The target is a peptidoglycan endopeptidase from Sphingorhabdus, possibly a single domain of it.

Target sequence: MQIRITPAVTRQQAKVAQTALDLLGVPFLLHGRSADAGLDCVGLAGLCLSAAGEDAAVPTDYRLRGQHSVRACAYFDERHFSRVSDGSVVAGDILLLEPGVRQIHLAVMTPKGAVHAHLGLGRVVATPLPLPWPTIAQWRLIGD

Starting nanobody, numbered sequentially along the chain: EVQLVESGGGLVQAGGSLRLSCVASGIGASVNNMAWYRQPPGNERDWVATIWNGGTKYADSVKGRFTVSRDNAKNTLYLQMNSLEPEDTATYYCWDYLSAIWGQGTLVTVSS

The predicted pose of the binder on its target:
């Protein structure tokens, strides 16, 4: 059966998902942190979380390289998120993926699929689920 | 600029087999990160199988019956479908994660 993206349950989850959809087409820029200049996957996640009221200073890209799924997990685990492991997908969920050895990628779940900053296409896109890469972790914002 | 063309669909009896092909062409075309989807009549498009550099994934409904593979020299993605059931009747599409495009689809009809 196809993985279903459940609509957001809370206003914050809906804001994360809607912000991701609003950023579709924004150019890719390594270390990019704004819609005007461009975004990478970390910048995309950071903007979505900031728009939902999370004051997230997202780590620089070099802090997430190498053996750094542990660091990304620590970042989210230290914040107001719960880990998702039951196979469900809700709009606003954040996925941490491993596209290659010692590489990580972040995506935001929305009703249009996984929104992520796509290096090869040079912009933020929505990709239908499932993504090809292994999922390291999935988080859901704990809302009001 | 990248184009995907599926072929190999047709009418088959339940329990039979078919092999679908998806040829990628155009500048920058590759079959490195690809998926098969299907759309049963009157239904939404459902994921079937994914292939990427790290391996393959399958929907539970097709595990053990379908095999996704590729031939990089021919820029061709394959779906080997065995032990076909009437519920496998659908239009089958290939999807390219890298170029974000769909093929035009090929119809598979499984009769009882």
């Amino acid at each position: 059966m196809q993985i279903r993206i459940t609509p957001a349950v809370t206003r914050q989850q809906a804001k994360v998902a809607q912000t991701a959809l609003d950023l579709l087409g924004v150019p890719f820029l390594l270390h990019g942190r704004s819609a005007d200049a461009g975004l990478d996957c970390v910048g995309l996640a950071g903007l979505c979380l900031s728009a939902a009221g999370e004051d997230a200073a997202v780590p620089t890209d070099y802090r997430l390289r190498g053996q750094h799924s542990v660091r990304a997990c620590a970042y989210f685990d230290e914040r107001h998120f719960s880990r998702v492991s039951d196979g469900s997908v809700v709009a606003g969920d954040i996925l941490l993926l491993e596209p290659g050895v010692r590489q990580i990628h972040l995506a935001v779940m929305t009703p249009k699929g996984a929104v992520h900053a796509h290096l090869g296409l040079g912009r933020v896109v929505a990709t239908p689920l499932p993504l090809p890469w292994p999922t390291i972790a999935q988080w859901r914002l704990i809302g009001d | 600029e990248v184009q995907l063309v599926e072929s190999g669909g047709g009418l088959v009896q339940a329990g039979g087999s078919l092999r679908l092909s998806c040829v990628a062409s155009g500048i920058g075309a590759s079959v490195n990160n690809m998926a098969w989807y299907r759309q049963p009549p009157g239904n939404e498009r459902d994921w079937v199988a994914t292939i990427w550099n790290g391996g393959t994934k399958y929907a539970d409904s097709v595990k053990g019956r379908f095999t996704v593979s590729r031939d990089n020299a021919k820029n061709t993605l394959y779906l080997q479908m065995n032990s076909l059931e009437p519920e496998d009747t659908a239009t089958y599409y290939c999807w390219d994660y890298l170029s974000a495009i769909w093929g035009q689809g090929t119809l598979v009809t499984v009769s009882s």

All structures and binding outcomes here are computational predictions, and none has been measured.

The first design makes the replacement Trp52Tyr in the binder's CDR2. The starting nanobody, its parent, has no reliable pose, so Trp52 has no assignable contacts. Carrying Tyr52, the binder is predicted to bind worse than the parent. Its pose is also uncertain, which leaves the drop unexplained, and the parent stays.

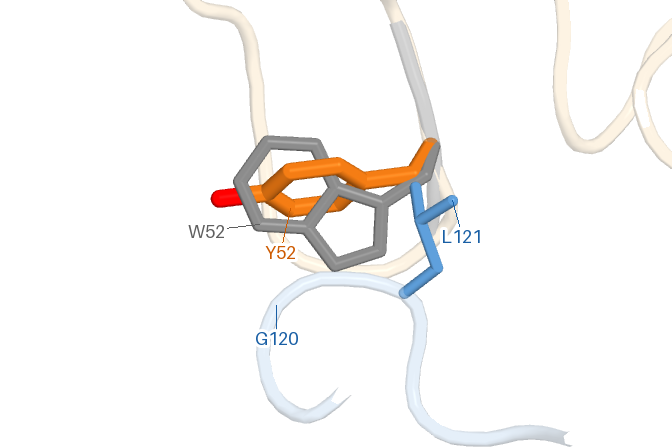
Trp52Tyr near target Gly120 and Leu121, with the old binder laid onto the new pose (old side chain gray, new one orange, target residues blue). Each close-up shows one of several predicted models, with close polar atoms joined by dashes; the text counts only contacts that most of the models share.

The next design pairs Trp52Tyr with Leu98Asp in CDR3, again on the unplaced starting nanobody. Predicted binding rises sharply, and this becomes the parent. The binder now takes a defined pose, in which Tyr52 makes no consistent contact and Asp98 brushes target His118 and Leu121. Since Tyr52 alone did not help, the gain seems to depend on Asp98, although such light contacts do not show why.

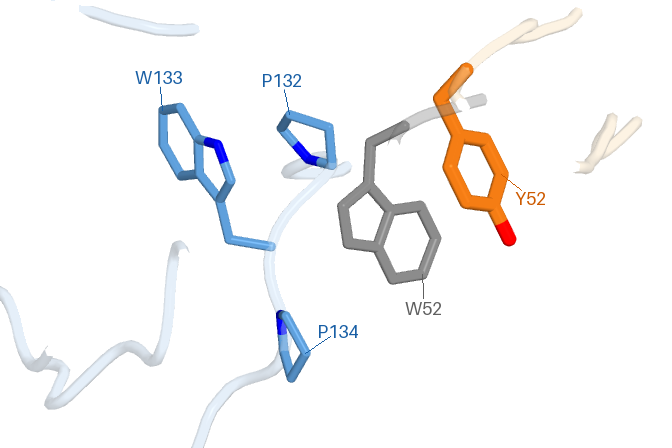
Trp52Tyr with target Pro132, Trp133 and Pro134.

Tyr97Trp changes a CDR3 residue that rests against target Thr127 and Pro132 and hydrogen bonds to the backbone of Pro130. This design is expected to be a much weaker binder than the parent and is dropped. No reliable pose remains, perhaps because the larger indole does not fit a space suited to a single ring.

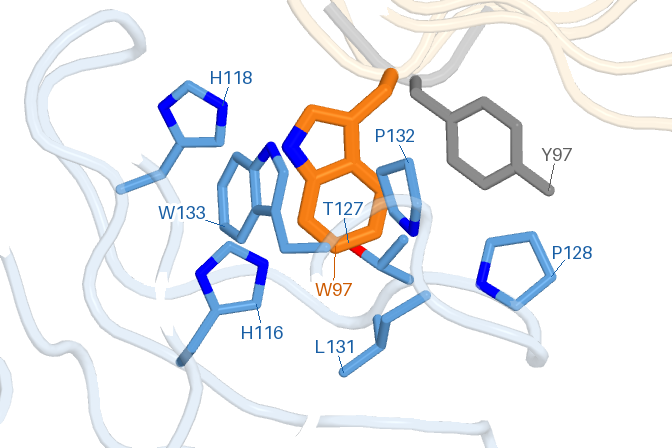
Tyr97Trp among target His116, His118, Thr127, Pro132 and Trp133.

Asp98Tyr and Ala100Phe come together in CDR3, where Asp98 grazes target His118 and Leu121 and Ala100 lies against target Val125. With both, the binder is predicted to bind far worse than the parent, so neither is kept. The pose becomes uncertain. Two new aromatic rings may crowd the loop, but their effects cannot be separated here.

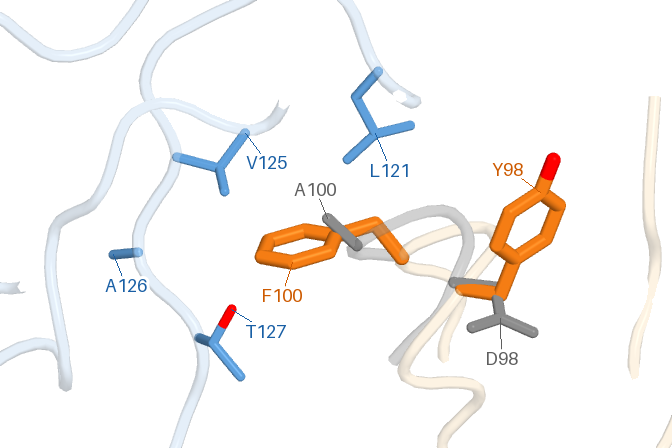
Asp98Tyr and Ala100Phe beside target Leu121, Val125, Ala126 and Thr127.

Ser99Asn replaces a CDR3 residue in slight contact with target Leu121 and Arg123. Computed binding stays about level, and the parent is retained. Asn99 touches the same two residues just as lightly, suggesting that either small polar side chain serves at this edge of the interface.

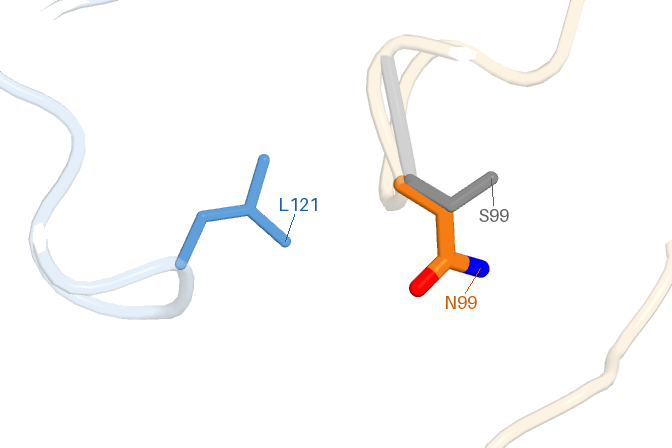
Ser99Asn next to target Leu121.

Tyr97Phe removes the hydroxyl from the residue that meets target Thr127 and Pro132 and hydrogen bonds to the Pro130 backbone. The design is predicted to be about as strong a binder as the parent, which stays. Phe97 keeps the packing without the hydrogen bond. Elsewhere, binder Tyr37 gains contact with target Leu129, and binder Trp47 leaves target Ile3. The ring seems to matter more than its hydroxyl.

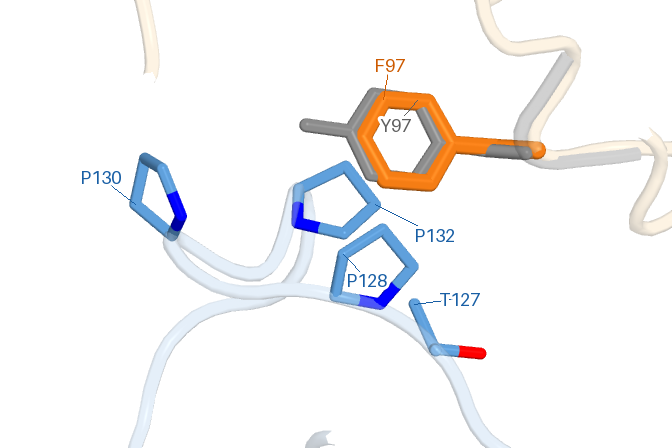
Tyr97Phe with target Thr127, Pro128, Pro130 and Pro132.

Lys57Arg alters a CDR2 residue that lies against target Met1. Carrying Arg57, the binder is predicted to bind better than the parent and takes its place. The pose shifts, and Arg57 hydrogen bonds to the backbone of target Leu131 and Pro132 while packing against Trp133. Binder Asn33 and Thr50 now reach Pro132, and Tyr52 reaches Trp133. In exchange, the binder gives up the contacts of Tyr37 with Pro128 and Trp47 with Ile3, along with the bond from Tyr97 to Pro130. Arginine's guanidinium can bridge neighboring backbone carbonyls more readily than lysine's single amine, which may favor the new pose.

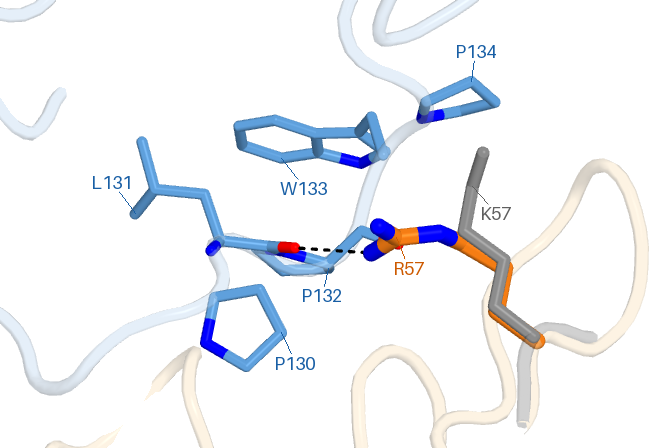
Lys57Arg along target Pro130 to Pro134, with the old binder laid onto the new pose.

Asn33Ile changes the CDR1 residue now resting on target Pro132. Predicted binding improves, making this design the parent. Ile33 contacts both Pro132 and Trp133, and binder Tyr37 regains Pro128, while Tyr52 loses contact with Pro132 and Tyr97 with Leu131. A branched hydrocarbon probably suits the proline and indole rings better than a polar amide does.

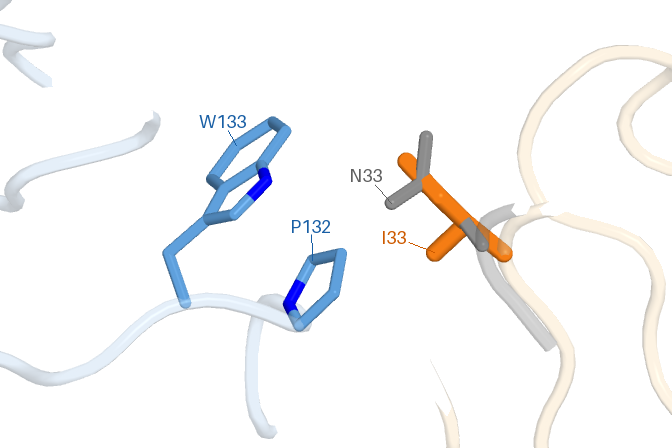
Asn33Ile against target Pro132 and Trp133.

Asp98Arg reverses the charge of the binder residue that skims target His118 and Leu121. The result is modelled as a far weaker binder than the parent and is set aside. It has no dependable pose. A long, positive side chain may be poorly suited to this spot, near His118 and not far from target Arg123.

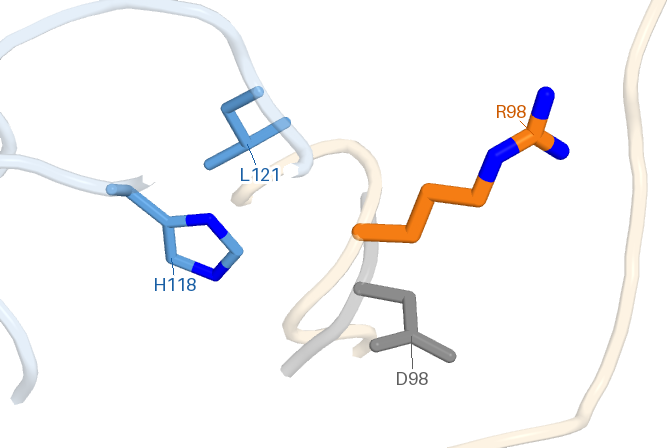
Asp98Arg near target His118 and Leu121.

Tyr52Thr replaces the CDR2 ring that lies against target Trp133 and Pro134. With Thr52, the binder is predicted to bind worse than the parent, so tyrosine stays. Thr52 only grazes Pro132. Binder Ile33 loses Trp133, Thr50 loses Pro132, and Trp47 loses its backbone hydrogen bond to target Gln2, although Tyr97 recovers its bond to Pro130. Threonine is probably too short to cover this patch. Size alone is not the rule, since the uncertain first comparison favored tryptophan while the second yielded a defined pose with tyrosine.

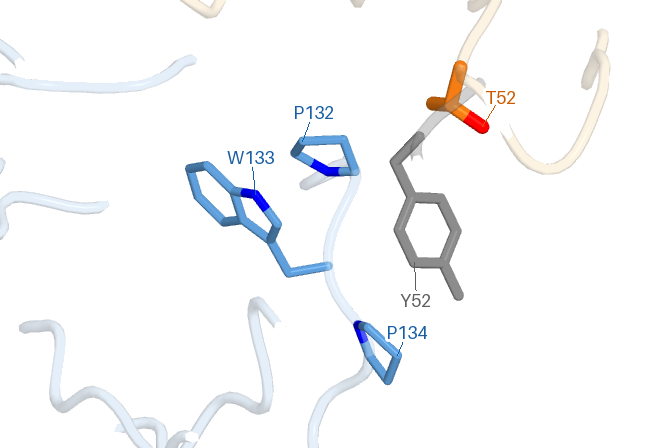
Tyr52Thr with target Pro132, Trp133 and Pro134.

Thr50Pro changes a residue at the start of CDR2 that sits against target Pro132. Computed binding falls steeply, and the replacement is discarded. The binder can no longer be placed reliably. Proline lacks a backbone NH and restricts the chain, so it may distort the strand supporting this loop.

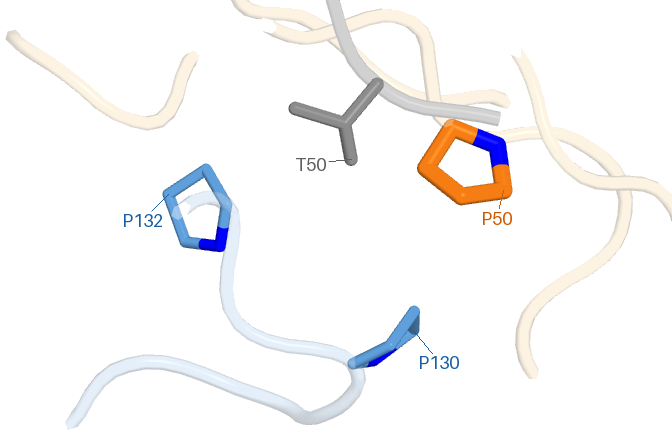
Thr50Pro beside target Pro130 and Pro132.

Tyr97Phe and Asp98Tyr are combined next. In the current parent, Tyr97 packs among target His116, His118, Thr127, Pro132 and Trp133 and makes a backbone hydrogen bond to His118, while Asp98 lightly touches His118 and Leu121. The design is expected to be a much weaker binder than the parent and is not kept. Both new residues preserve the old contacts. Binder Trp95 gains target Thr127, and Trp47 loses its bond to Gln2, but these changes hardly explain so large a drop. Tyr98 is the likelier cause, since Phe97 alone was neutral, though in an earlier pose.

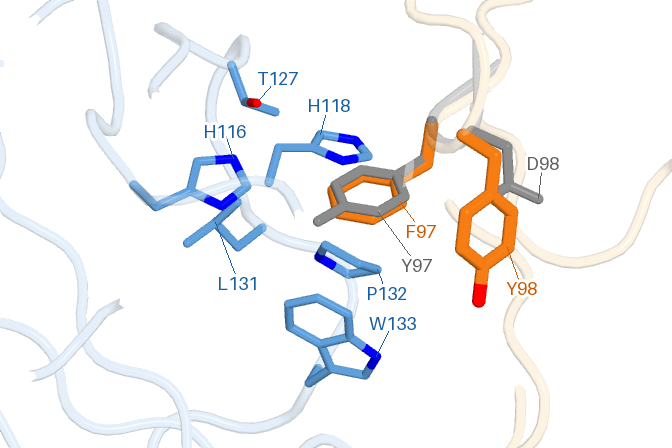
Tyr97Phe and Asp98Tyr among target His116, His118, Thr127, Pro132 and Trp133.

Arg57Asn shortens the CDR2 side chain that hydrogen bonds to the backbone of target Leu131 and Pro132. Carrying Asn57, the binder is predicted to bind far worse than the parent, and arginine is retained. Asn57 makes no lasting contact with the target. Together with the lysine result, this suggests that the position needs both length and several hydrogen bond donors.

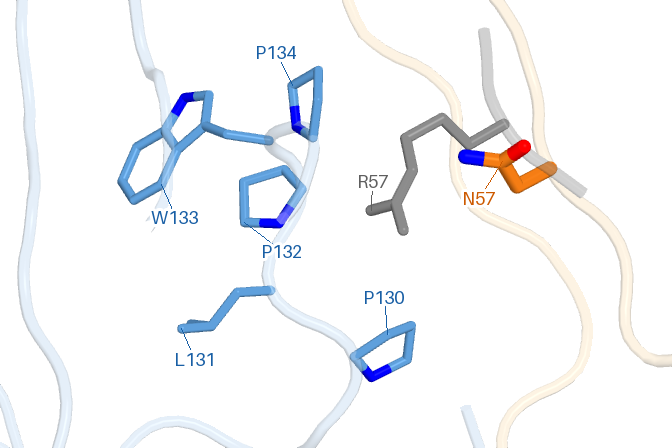
Arg57Asn along target Pro130 to Pro134.

Trp95Thr replaces the indole at the base of CDR3 that rests on target Pro128. Predicted binding drops sharply, and the parent stays. No reliable pose is found. Aromatic faces pack well against proline, and threonine probably leaves a gap there, though tryptophan may also help hold the loop in shape.

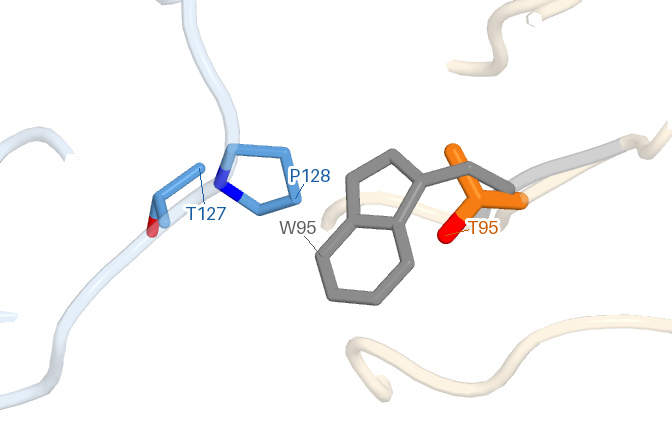
Trp95Thr near target Thr127 and Pro128, with the variant laid onto the parent's pose.

Asp98Leu restores the starting residue where aspartate brushes target His118 and Leu121. This design is modelled as a much weaker binder than the parent and is dropped. Leu98 makes the same slight contacts. Binder Trp95 gains target Thr127, while Ile33 loses Trp133 and Trp47 loses its bond to Gln2. Aspartate may help through its charge or by shaping CDR3, but the direct contacts do not settle this.

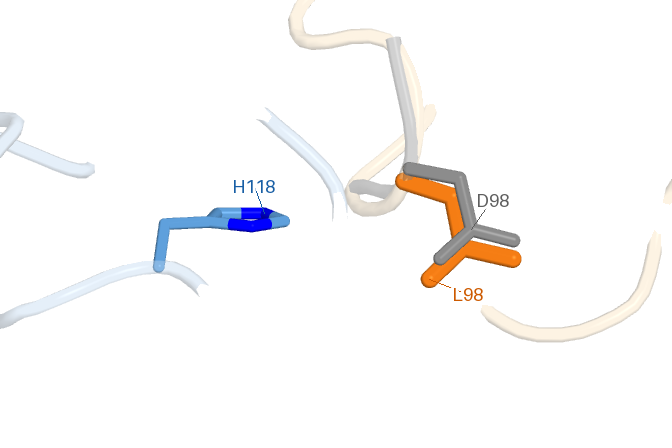
Asp98Leu next to target His118.

The best design overall carries Asn33Ile, Trp52Tyr, Lys57Arg and Leu98Asp. It is predicted to bind far better than the starting nanobody, with moderate confidence in the modelled interface.

Its sequence is: EVQLVESGGGLVQAGGSLRLSCVASGIGASVNIMAWYRQPPGNERDWVATIYNGGTRYADSVKGRFTVSRDNAKNTLYLQMNSLEPEDTATYYCWDYDSAIWGQGTLVTVSS

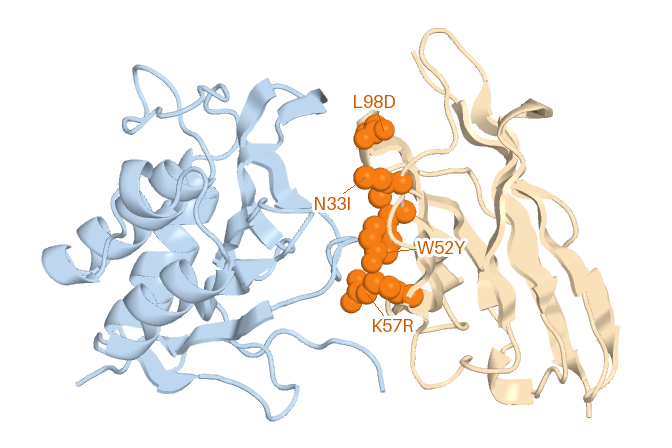
The whole final complex, with the target pale blue, the binder pale orange and the side chains that differ from the start as orange spheres.

The predictions favor a binder that covers the target's proline-rich stretch from Pro128 to Pro134 with nonpolar side chains and hydrogen bonds to its backbone. On the binder, that means isoleucine at 33 against Pro132 and Trp133, an aromatic ring at 52 against Trp133 and Pro134, tryptophan at 95 on Pro128, and arginine at 57 for the backbone of Leu131 and Pro132. Position 97 suits a single aromatic ring, which reaches target His116, His118 and Thr127. Position 98 favors aspartate despite its slight contact, while 99 accepts serine or asparagine.

The binder's framework also contributes in the model, though no replacement tests it. Tyr37 hydrogen bonds to the backbone of Pro128 and Leu129, Trp102 rests on Pro128, Trp47 contacts Pro130 and Gln2, and Asp46 forms a salt bridge with target Arg4.

The predictions argue against short side chains at binder positions 52, 57 and 95, proline at 50, tryptophan at 97, and leucine or arginine at 98. Tyrosine at 98 also looks unfavorable, although it appears only alongside other replacements.